# Substitutions in a nanobody designed against arsenate reductase

The target is arsenate reductase, an enzyme that converts arsenate to arsenite; the sequence used here may be a single domain of it. The site centres on a β-strand, with the loops and helices that flank it. The binder is a 126-residue nanobody, numbered sequentially along its chain rather than by an antibody scheme. All the structures and changes in binding described here are computed, not measured.

Target sequence: MIVYGIPNCNTVKKAMTWLTDNGFKPEFHNFKKSGITAAKLHEWCAVFGWEKVLNKKGTTWRTLSPEQQAAVVDEESAVQLLLETTSAIKRPIVEVDDKAVLISFDEAQYQSVLK

Starting nanobody: QVQLVESGGGLVQAGGSLRLSCAASGRTSSLKIMGWFRQAQGKEREFVATIAITRPTIYYTNSVKGRFTISRDDATNTVYLQMNSLKPEDTAIYYCAATDFYYRGEYLEPDEMDYWGQGTQVTVSS

The two are predicted to dock like this:
């Protein structure tokens, strides 16, 4: 089980704590330390849709110009932005056996998918 | 809540040795990794060594390999840093740190740690 995100994010900490408290042994992939590949981002977009993978509610998205925001219209343009700016990736992403199964944190959703 | 308390710092001449200890107390059953970071004056806090608690995984920063040894007492949640062949460049505040999670990679970042000690000064004179 691998959890992708940024340390010191409240949502990421909630997810990691819940997983550990429920007997899972997640390993954390830190975007700031290890980056992310285009192939992985395309895999996540295939599972969740690029609109869910792109975090439009964060400061990173809000600081882009209107022209930059308008340029993101499909998976390819979203992946290009996310490769340059990993802080705009919706986090965490949870993978089990190299397959993305969860995005963000919702306790009821985690219970339904993992238990 | 985990509390970390360092001891064993001090002044030592170059080529000498010190042994640092870090005792963890509180809700320590969640800990996955414990280790040491250091901060020299005017520099950022840097990774020194870590030991995983439930795995046989130990990492060192390159500048201390072969000179420093991290160890843990399995019964007491205490980690040690044996520092041999000390150099003036090793002068820093040494911080014990710990996290409730496993991280991928051969080194850890300060923002990946959940708990920090107050630090202990190590000064290596030439």
């Amino acid at each position: 089980m691998i959890v992708y995100g940024i340390p010191n994010c409240n949502t990421v900490k909630k997810a990691m704590t819940w997983l550990t408290d429920n007997g899972f042994k997640p390993e954390f992939h830190n975007f700031k330390k290890s980056g992310i590949t285009a192939a992985k981002l395309h895999e996540w977009c295939a599972v969740f849709g690029w609109e869910k993978v792109l975090n439009k509610k964060g400061t990173t998205w809000r600081t882009l110009s209107p022209e930059q925001q308008a340029a993101v219209v499909d998976e390819e343009s979203a992946v290009q932005l996310l490769l340059e700016t990993t802080s705009a990736i919706k986090r965490p992403i949870v993978e089990v056996d190299d397959k993305a199964v969860l995005i963000s944190f919702d306790e009821a959703q985690y219970q339904s998918v993992l238990k | 809540q985990v509390q970390l308390v360092e001891s064993g710092g001090g002044l030592v001449q170059a080529g000498g040795s010190l042994r640092l200890s870090c005792a963890a107390s509180g809700r320590t059953s969640s800990l996955k990794i414990m280790g040491w970071f250091r901060q020299a004056q005017g520099k950022e806090r840097e990774f020194v060594a870590t030991i995983a608690i439930t795995r046989p995984t130990i990492y060192y920063t390159n500048s201390v390999k072969g000179r420093f040894t991290i160890s843990r007492d399995d019964a007491t949640n205490t980690v040690y840093l044996q520092m041999n062949s000390l150099k003036p460049e090793d002068t820093a505040i040494y911080y014990c740190a710990a996290t409730d999670f496993y991280y991928r990679g051969e080194y850890l970042e300060p923002d990946e740690m959940d708990y920090w000690g107050q630090g202990t000064q190590v000064t290596v004179s030439s």

At the start, the nanobody's CDR3 lies along the target strand, where Y102 and R104 form backbone hydrogen bonds with target F28. Binder F101 reaches a neighbouring helix, while Y107 and E112 meet target K33. From CDR2, R55 makes a salt bridge with target E27. Each variant is built on the best design so far, the working design, and compared with it.

## 1. T57S, F101W and E109L

Binder T57, in CDR2, has no lasting contact with the target. In CDR3, F101 rests against target M16 and T17, and E109 only grazes target K33. Together, the substitutions seem to enhance predicted affinity, and all are carried forward.

S57 stays clear of the target. W101 spreads across target P7, V12, K13, M16 and F28, and L109 lies against K33. Binder Y103 also gains contact with P7. The larger indole plausibly covers more of this mostly nonpolar patch, and leucine suits the hydrocarbon stem of a lysine, but this variant cannot divide the credit.

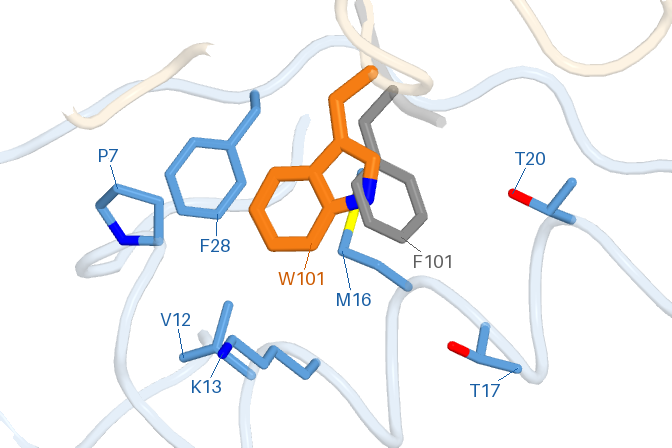
F101W, with the old side chain in gray, the new one in orange and target residues, including P7, V12, K13, M16 and F28, in blue. Throughout, dashed lines are the polar contacts of just the one model drawn; some don't hold up in repeat predictions, and the text doesn't count them.

## 2. K32A

The nanobody's own K32, in CDR1, makes no persistent contact with the target. The binder bearing K32A is predicted to hold the target better than the working design, and the substitution is kept.

A32 makes no contact either. Elsewhere, binder R104 gains a salt bridge with target E27, while R55 and Y102 lose their packing against that residue. The effect appears indirect, perhaps through how CDR3 settles or through less positive charge facing a lysine-rich site.

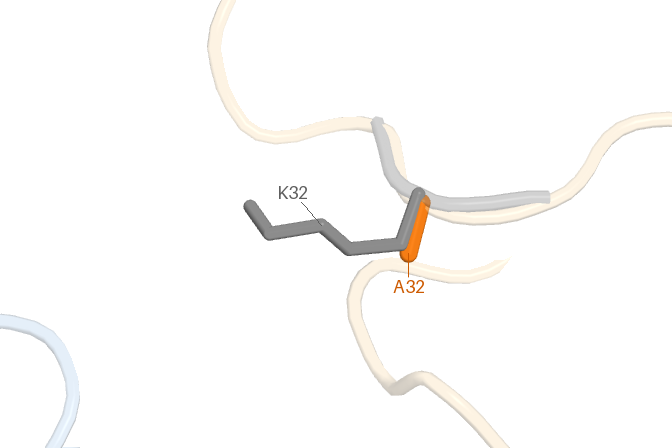
K32A in the binder, with no target residue near enough to be drawn.

## 3. Y102E, Y107I and L108Y

In CDR3, Y102 pairs its backbone with target F28, Y107 both packs against and hydrogen-bonds to target K33, and L108 just brushes K33. This variant is computed to bind far less strongly than the working design and is set aside.

E102 keeps the backbone pairing, and Y108 remains peripheral. I107 retains only its backbone hydrogen bond to K33. The salt bridge from binder R55 to target E27 disappears, and W101 slips off target P7 and V12. Losing the tyrosine at 107 could be costly, as could placing a carboxylate near E27; the two explanations cannot be separated here.

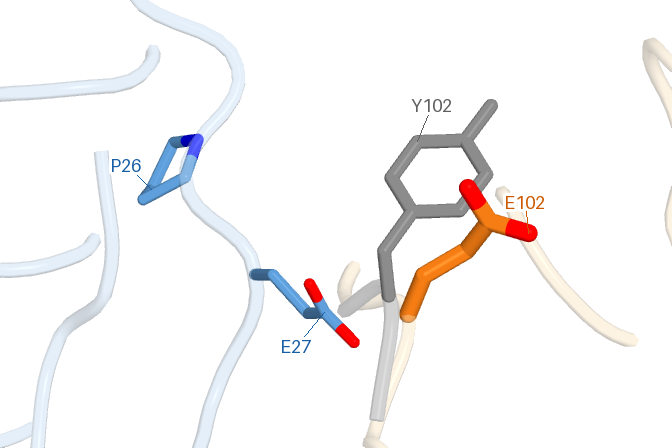
Y102E beside target P26 and E27.

## 4. W101F, Y103N and L109M

Binder W101 covers the patch around target V12 and M16, Y103 lies against target P7 and F28, and L109 against target K33. The combination greatly weakens predicted binding and is dropped.

The model no longer places the nanobody reliably, so there are no new contacts to interpret. Shrinking two aromatic side chains at once may remove too much nonpolar surface, though no single substitution can be blamed from this result.

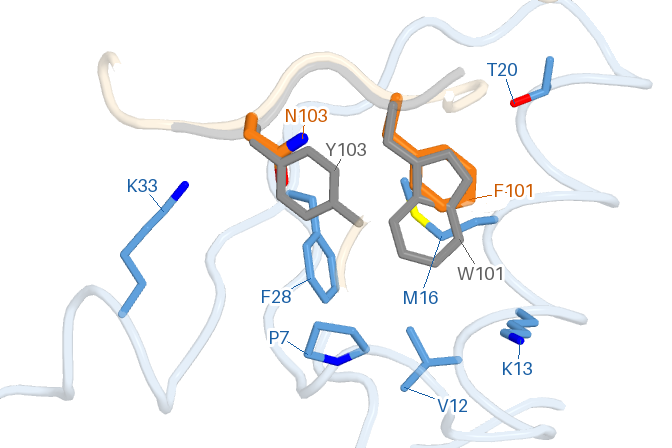
W101F and Y103N among target residues including P7, V12, M16, F28 and K33.

## 5. L109V

L109, in CDR3, leans against target K33. Replacing it with valine seems to diminish modelled affinity, so leucine stays.

V109 still touches K33, but the salt bridge between binder R104 and target E27 is lost. A shorter, β-branched side chain may support the loop less well, even while it reaches the same target residue.

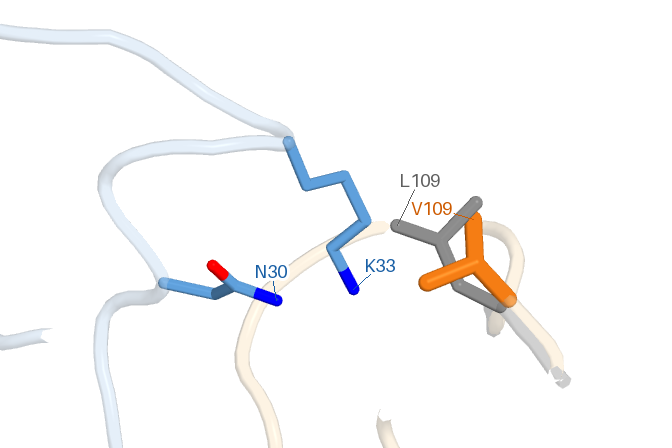
L109V next to target N30 and K33.

## 6. A52V

Binder A52 lies in CDR2 and has no regular contact with the target. The binder bearing A52V is expected to stick about as well as the working design, which keeps its alanine.

V52 also stays out of the interface. The position apparently accepts a little more bulk without benefiting from it.

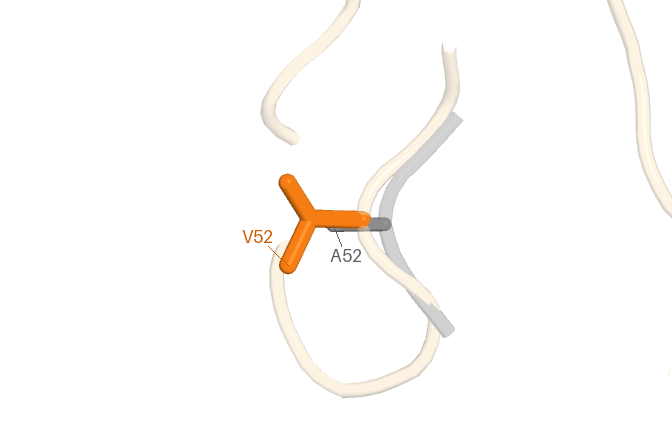
A52V in the binder, with no target residue close enough to appear.

## 7. W101F

This substitution restores the starting phenylalanine where W101 spans target P7, V12, K13, M16 and F28. The variant is predicted to bind far less strongly than the working design, and tryptophan is retained.

F101 reaches only M16. Binder R104 loses its salt bridge to target E27, and Y107 its hydrogen bond to the K33 backbone. New contacts from binder E112 to target P7 and from D114 to K13 do not compensate. With the substitution isolated, the size of the indole looks important, which suggests that it contributed to the gain in variant 1.

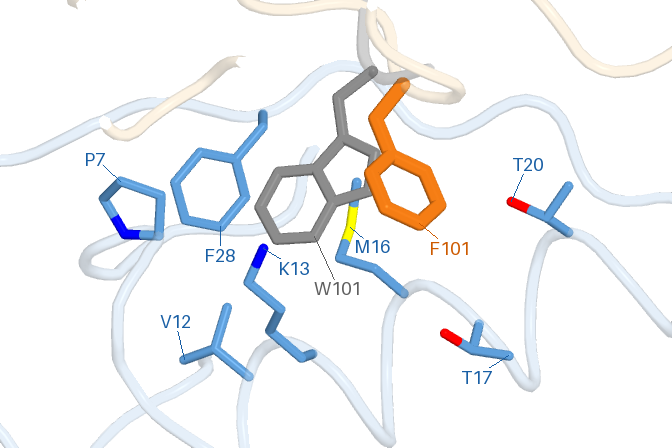
W101F against the target surface that includes P7, V12, K13, M16 and F28.

## 8. R104W

Binder R104 lies across target I2, E27 and F28, forms a salt bridge with E27, and hydrogen-bonds through its backbone to F28 and K33. R104W sharply weakens computed binding and is not adopted.

No dependable binding geometry emerges. Tryptophan cannot pair with the glutamate's charge, and its rigid rings probably fit poorly where a flexible arginine lay along the strand.

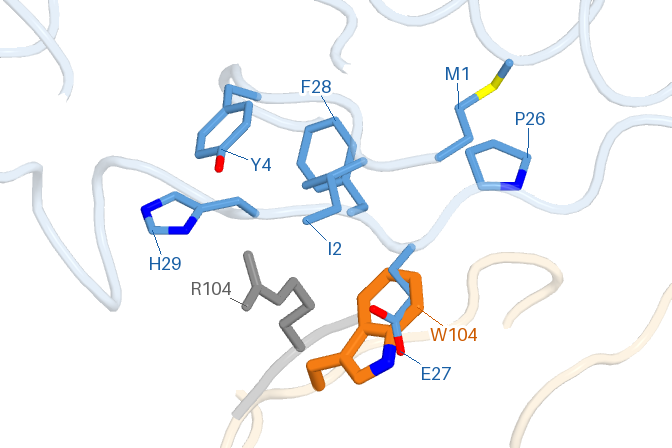
R104W, with the variant laid onto the earlier design's pose, near target residues including I2, E27, F28 and H29.

## 9. T54D and D100T

Neither T54 in CDR2 nor D100 in CDR3 is in sustained contact with the target. The pair seems to enhance predicted affinity, and both substitutions enter the working design.

D54 forms a salt bridge with target K25, in the loop leading into the strand, while T100 remains out of contact. The new charge pair is the most direct explanation, although an effect of T100 on the shape of CDR3 cannot be excluded.

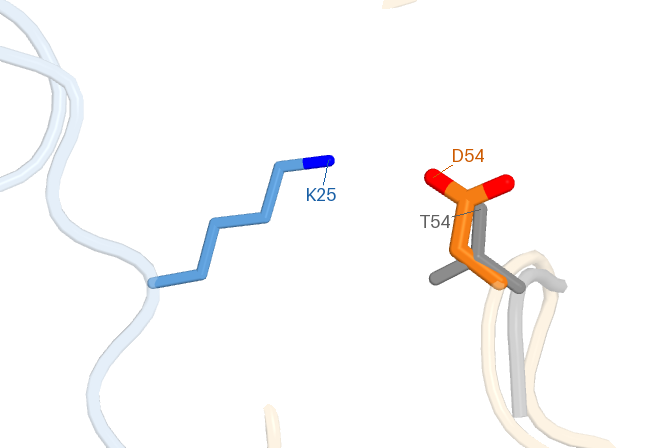
T54D with target K25.

## 10. Y103F and L109G

Binder Y103 sits against target P7 and F28, and L109 against target K33. The binder bearing both substitutions is modelled as sticking far worse than the working design and is discarded.

F103 preserves the tyrosine's contacts, but G109 hardly reaches K33. The hydrogen bonds from binder R104 to K33, from Y107 to the K33 backbone and from E112 to target N30 all disappear. This pattern casts suspicion on the glycine, without clearing the loss of the tyrosine hydroxyl.

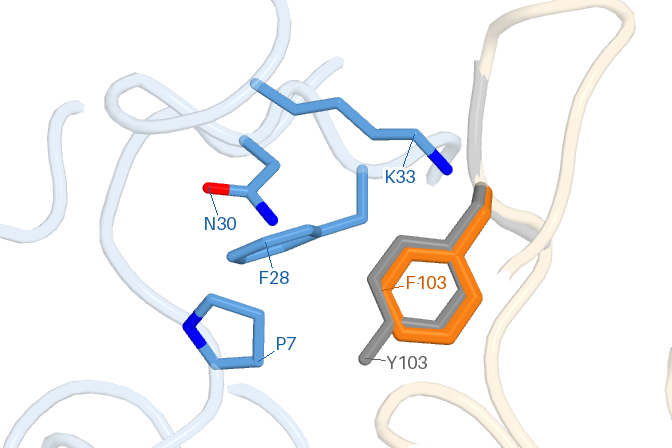
Y103F near target P7, F28, N30 and K33.

## 11. E112Y

E112, late in CDR3, hydrogen-bonds to target N30 and meets K33 through both packing and a salt bridge. The E112Y variant is expected to bind much less strongly than the working design, so glutamate remains.

Y112 still hydrogen-bonds to N30 but leaves K33. Binder R104 loses its polar links to target E27 and K33, and Y103 comes away from P7. A hydrogen bond to N30 thus appears insufficient; the carboxylate probably holds K33 where the rest of the loop can engage it.

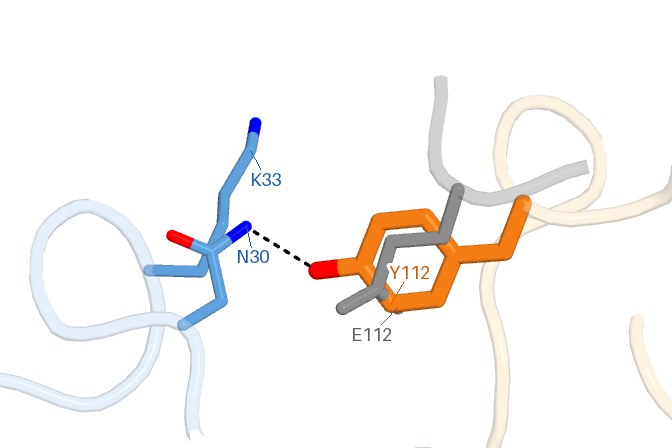
E112Y alongside target N30 and K33.

## 12. R55E and Y103I

Binder R55 hydrogen-bonds to the backbone of target K25 and pairs with E27, while Y103 contacts target P7 and F28. The two substitutions weaken predicted binding and are not kept.

E55 disengages, and I103 touches only F28. Binder R104 loses its salt bridge to E27, and Y107 its bond to the K33 backbone, though Y102 gains contact with target K25 and E112 with P7. Repulsion between E55 and target E27 is a likely cost, as is the missing aromatic ring, but their shares are unknown.

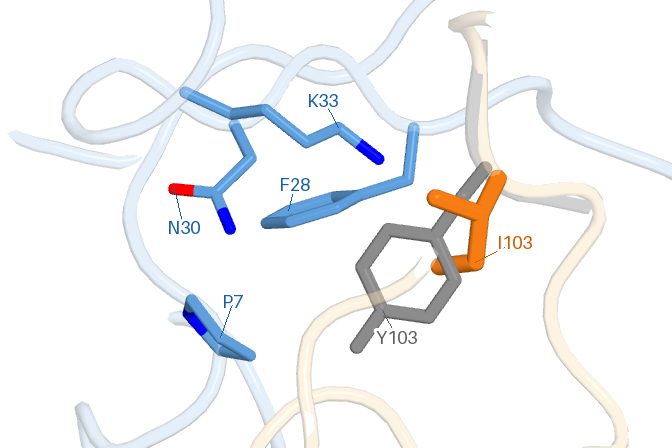
Y103I near target P7, F28, N30 and K33.

## 13. Y102T, R104P and E112V

Binder Y102 and R104 provide the backbone pairing with target F28, R104 also bridges to E27, and E112 holds target N30 and K33. This set seems to diminish modelled affinity severely, and the working design stands.

The prediction finds no convincing placement for the nanobody. Proline lacks the amide hydrogen used in strand pairing, and the charges facing E27 and K33 are removed at 104 and 112. Any of these losses could contribute.

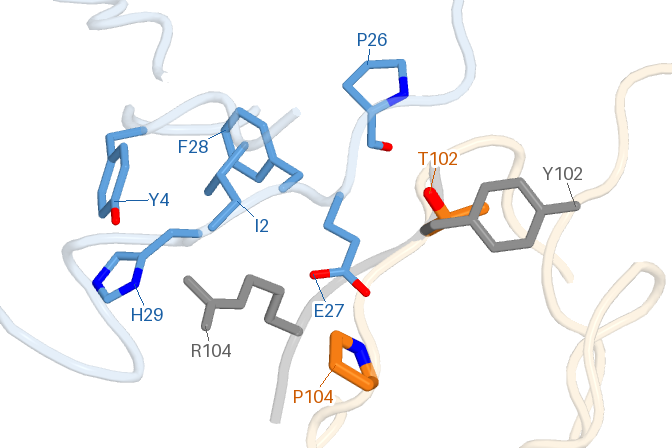
R104P and Y102T, with the variant laid onto the earlier design's pose, by target residues including E27, F28 and H29.

## 14. R104K

In the working design, R104 contacts target I2, E27, F28 and H29, with a salt bridge to E27 and backbone bonds to F28 and K33. The binder bearing R104K is predicted to hold the target less well, and arginine is retained.

K104 keeps the backbone bonds and still lies against E27 and F28, but loses I2, H29 and the salt bridge. Binder Y107 also releases the K33 backbone. Positive charge alone seems inadequate: the reach and flat face of the guanidinium group probably matter too.

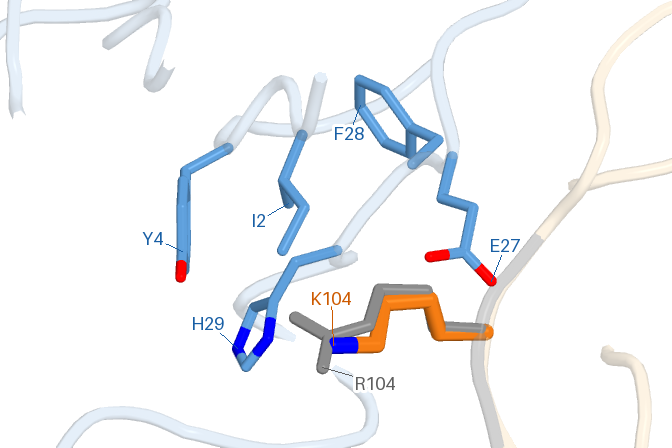
R104K with target I2, Y4, E27, F28 and H29.

## 15. L109G

Here L109, which rests against target K33, becomes glycine with no accompanying substitution. The variant is computed to bind far less strongly than the working design and is rejected.

G109 has no stable target contact, and both binder R104 and Y107 lose hydrogen bonds to K33. This substitution alone could therefore account for the decline in variant 10. Valine costs less than glycine, consistent with a need for nonpolar bulk here, although glycine may also loosen the loop.

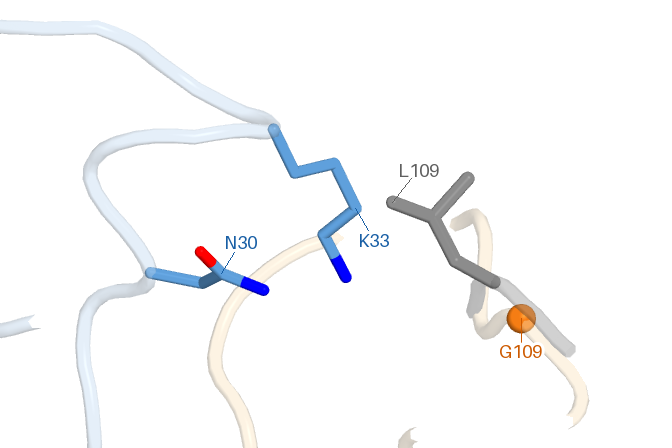
L109G beside target N30 and K33.

## 16. E112T

Binder E112 hydrogen-bonds to target N30 and forms a salt bridge with K33. E112T greatly weakens predicted binding and is not carried forward.

T112 makes no lasting contact, and R104 and Y107 again lose hydrogen bonds to K33. Both a large and a small neutral replacement fare badly, which points to a need for glutamate's charge at about its reach.

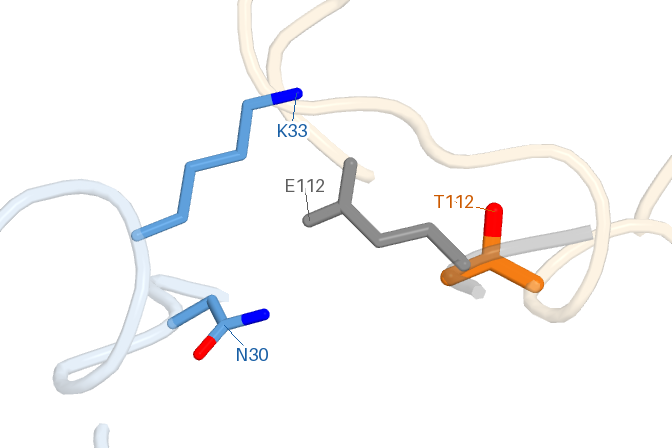
E112T next to target N30 and K33.

## The resulting design and its interface

The best design is variant 9, carrying K32A, T54D, T57S, D100T, F101W and E109L. It is predicted to bind far better than the starting nanobody, with a confidently modelled interface.

Final nanobody: QVQLVESGGGLVQAGGSLRLSCAASGRTSSLAIMGWFRQAQGKEREFVATIAIDRPSIYYTNSVKGRFTISRDDATNTVYLQMNSLKPEDTAIYYCAATTWYYRGEYLLPDEMDYWGQGTQVTVSS

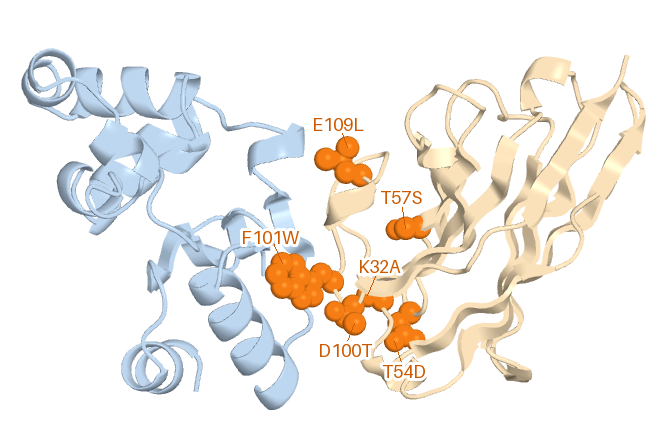
The whole final complex, with the target in pale blue, the binder in pale orange and side chains that differ from the start as orange spheres.

The predictions favor a CDR3 whose backbone pairs with target F28 through positions 102 and 104, with large side chains anchoring it on either side. Tryptophan at binder 101 covers the patch formed by target P7, V12, K13, M16 and F28. Arginine at 104 lies along the strand and pairs with target E27. Tyrosine at 103 adds contact with P7 and F28, though it was never varied alone.

Target K33 appears to need both a nonpolar neighbour and a counter-charge, supplied by binder L109 and E112, with Y107 adding packing and hydrogen bonds. Around the edge, the modelled charges are complementary: binder D54 meets target K25, R55 meets E27, and D111 meets K32. Their individual contributions were not isolated. Away from the interface, alanine is favored over lysine at binder 32.

The predictions argue against shrinking binder 101 or 109, replacing arginine at 104 even with lysine, and neutralizing 112. More tentatively, since the evidence comes from combined substitutions, they also disfavor acidic side chains facing target E27, nonaromatic residues at binder 103 or 107, and proline in the paired strand.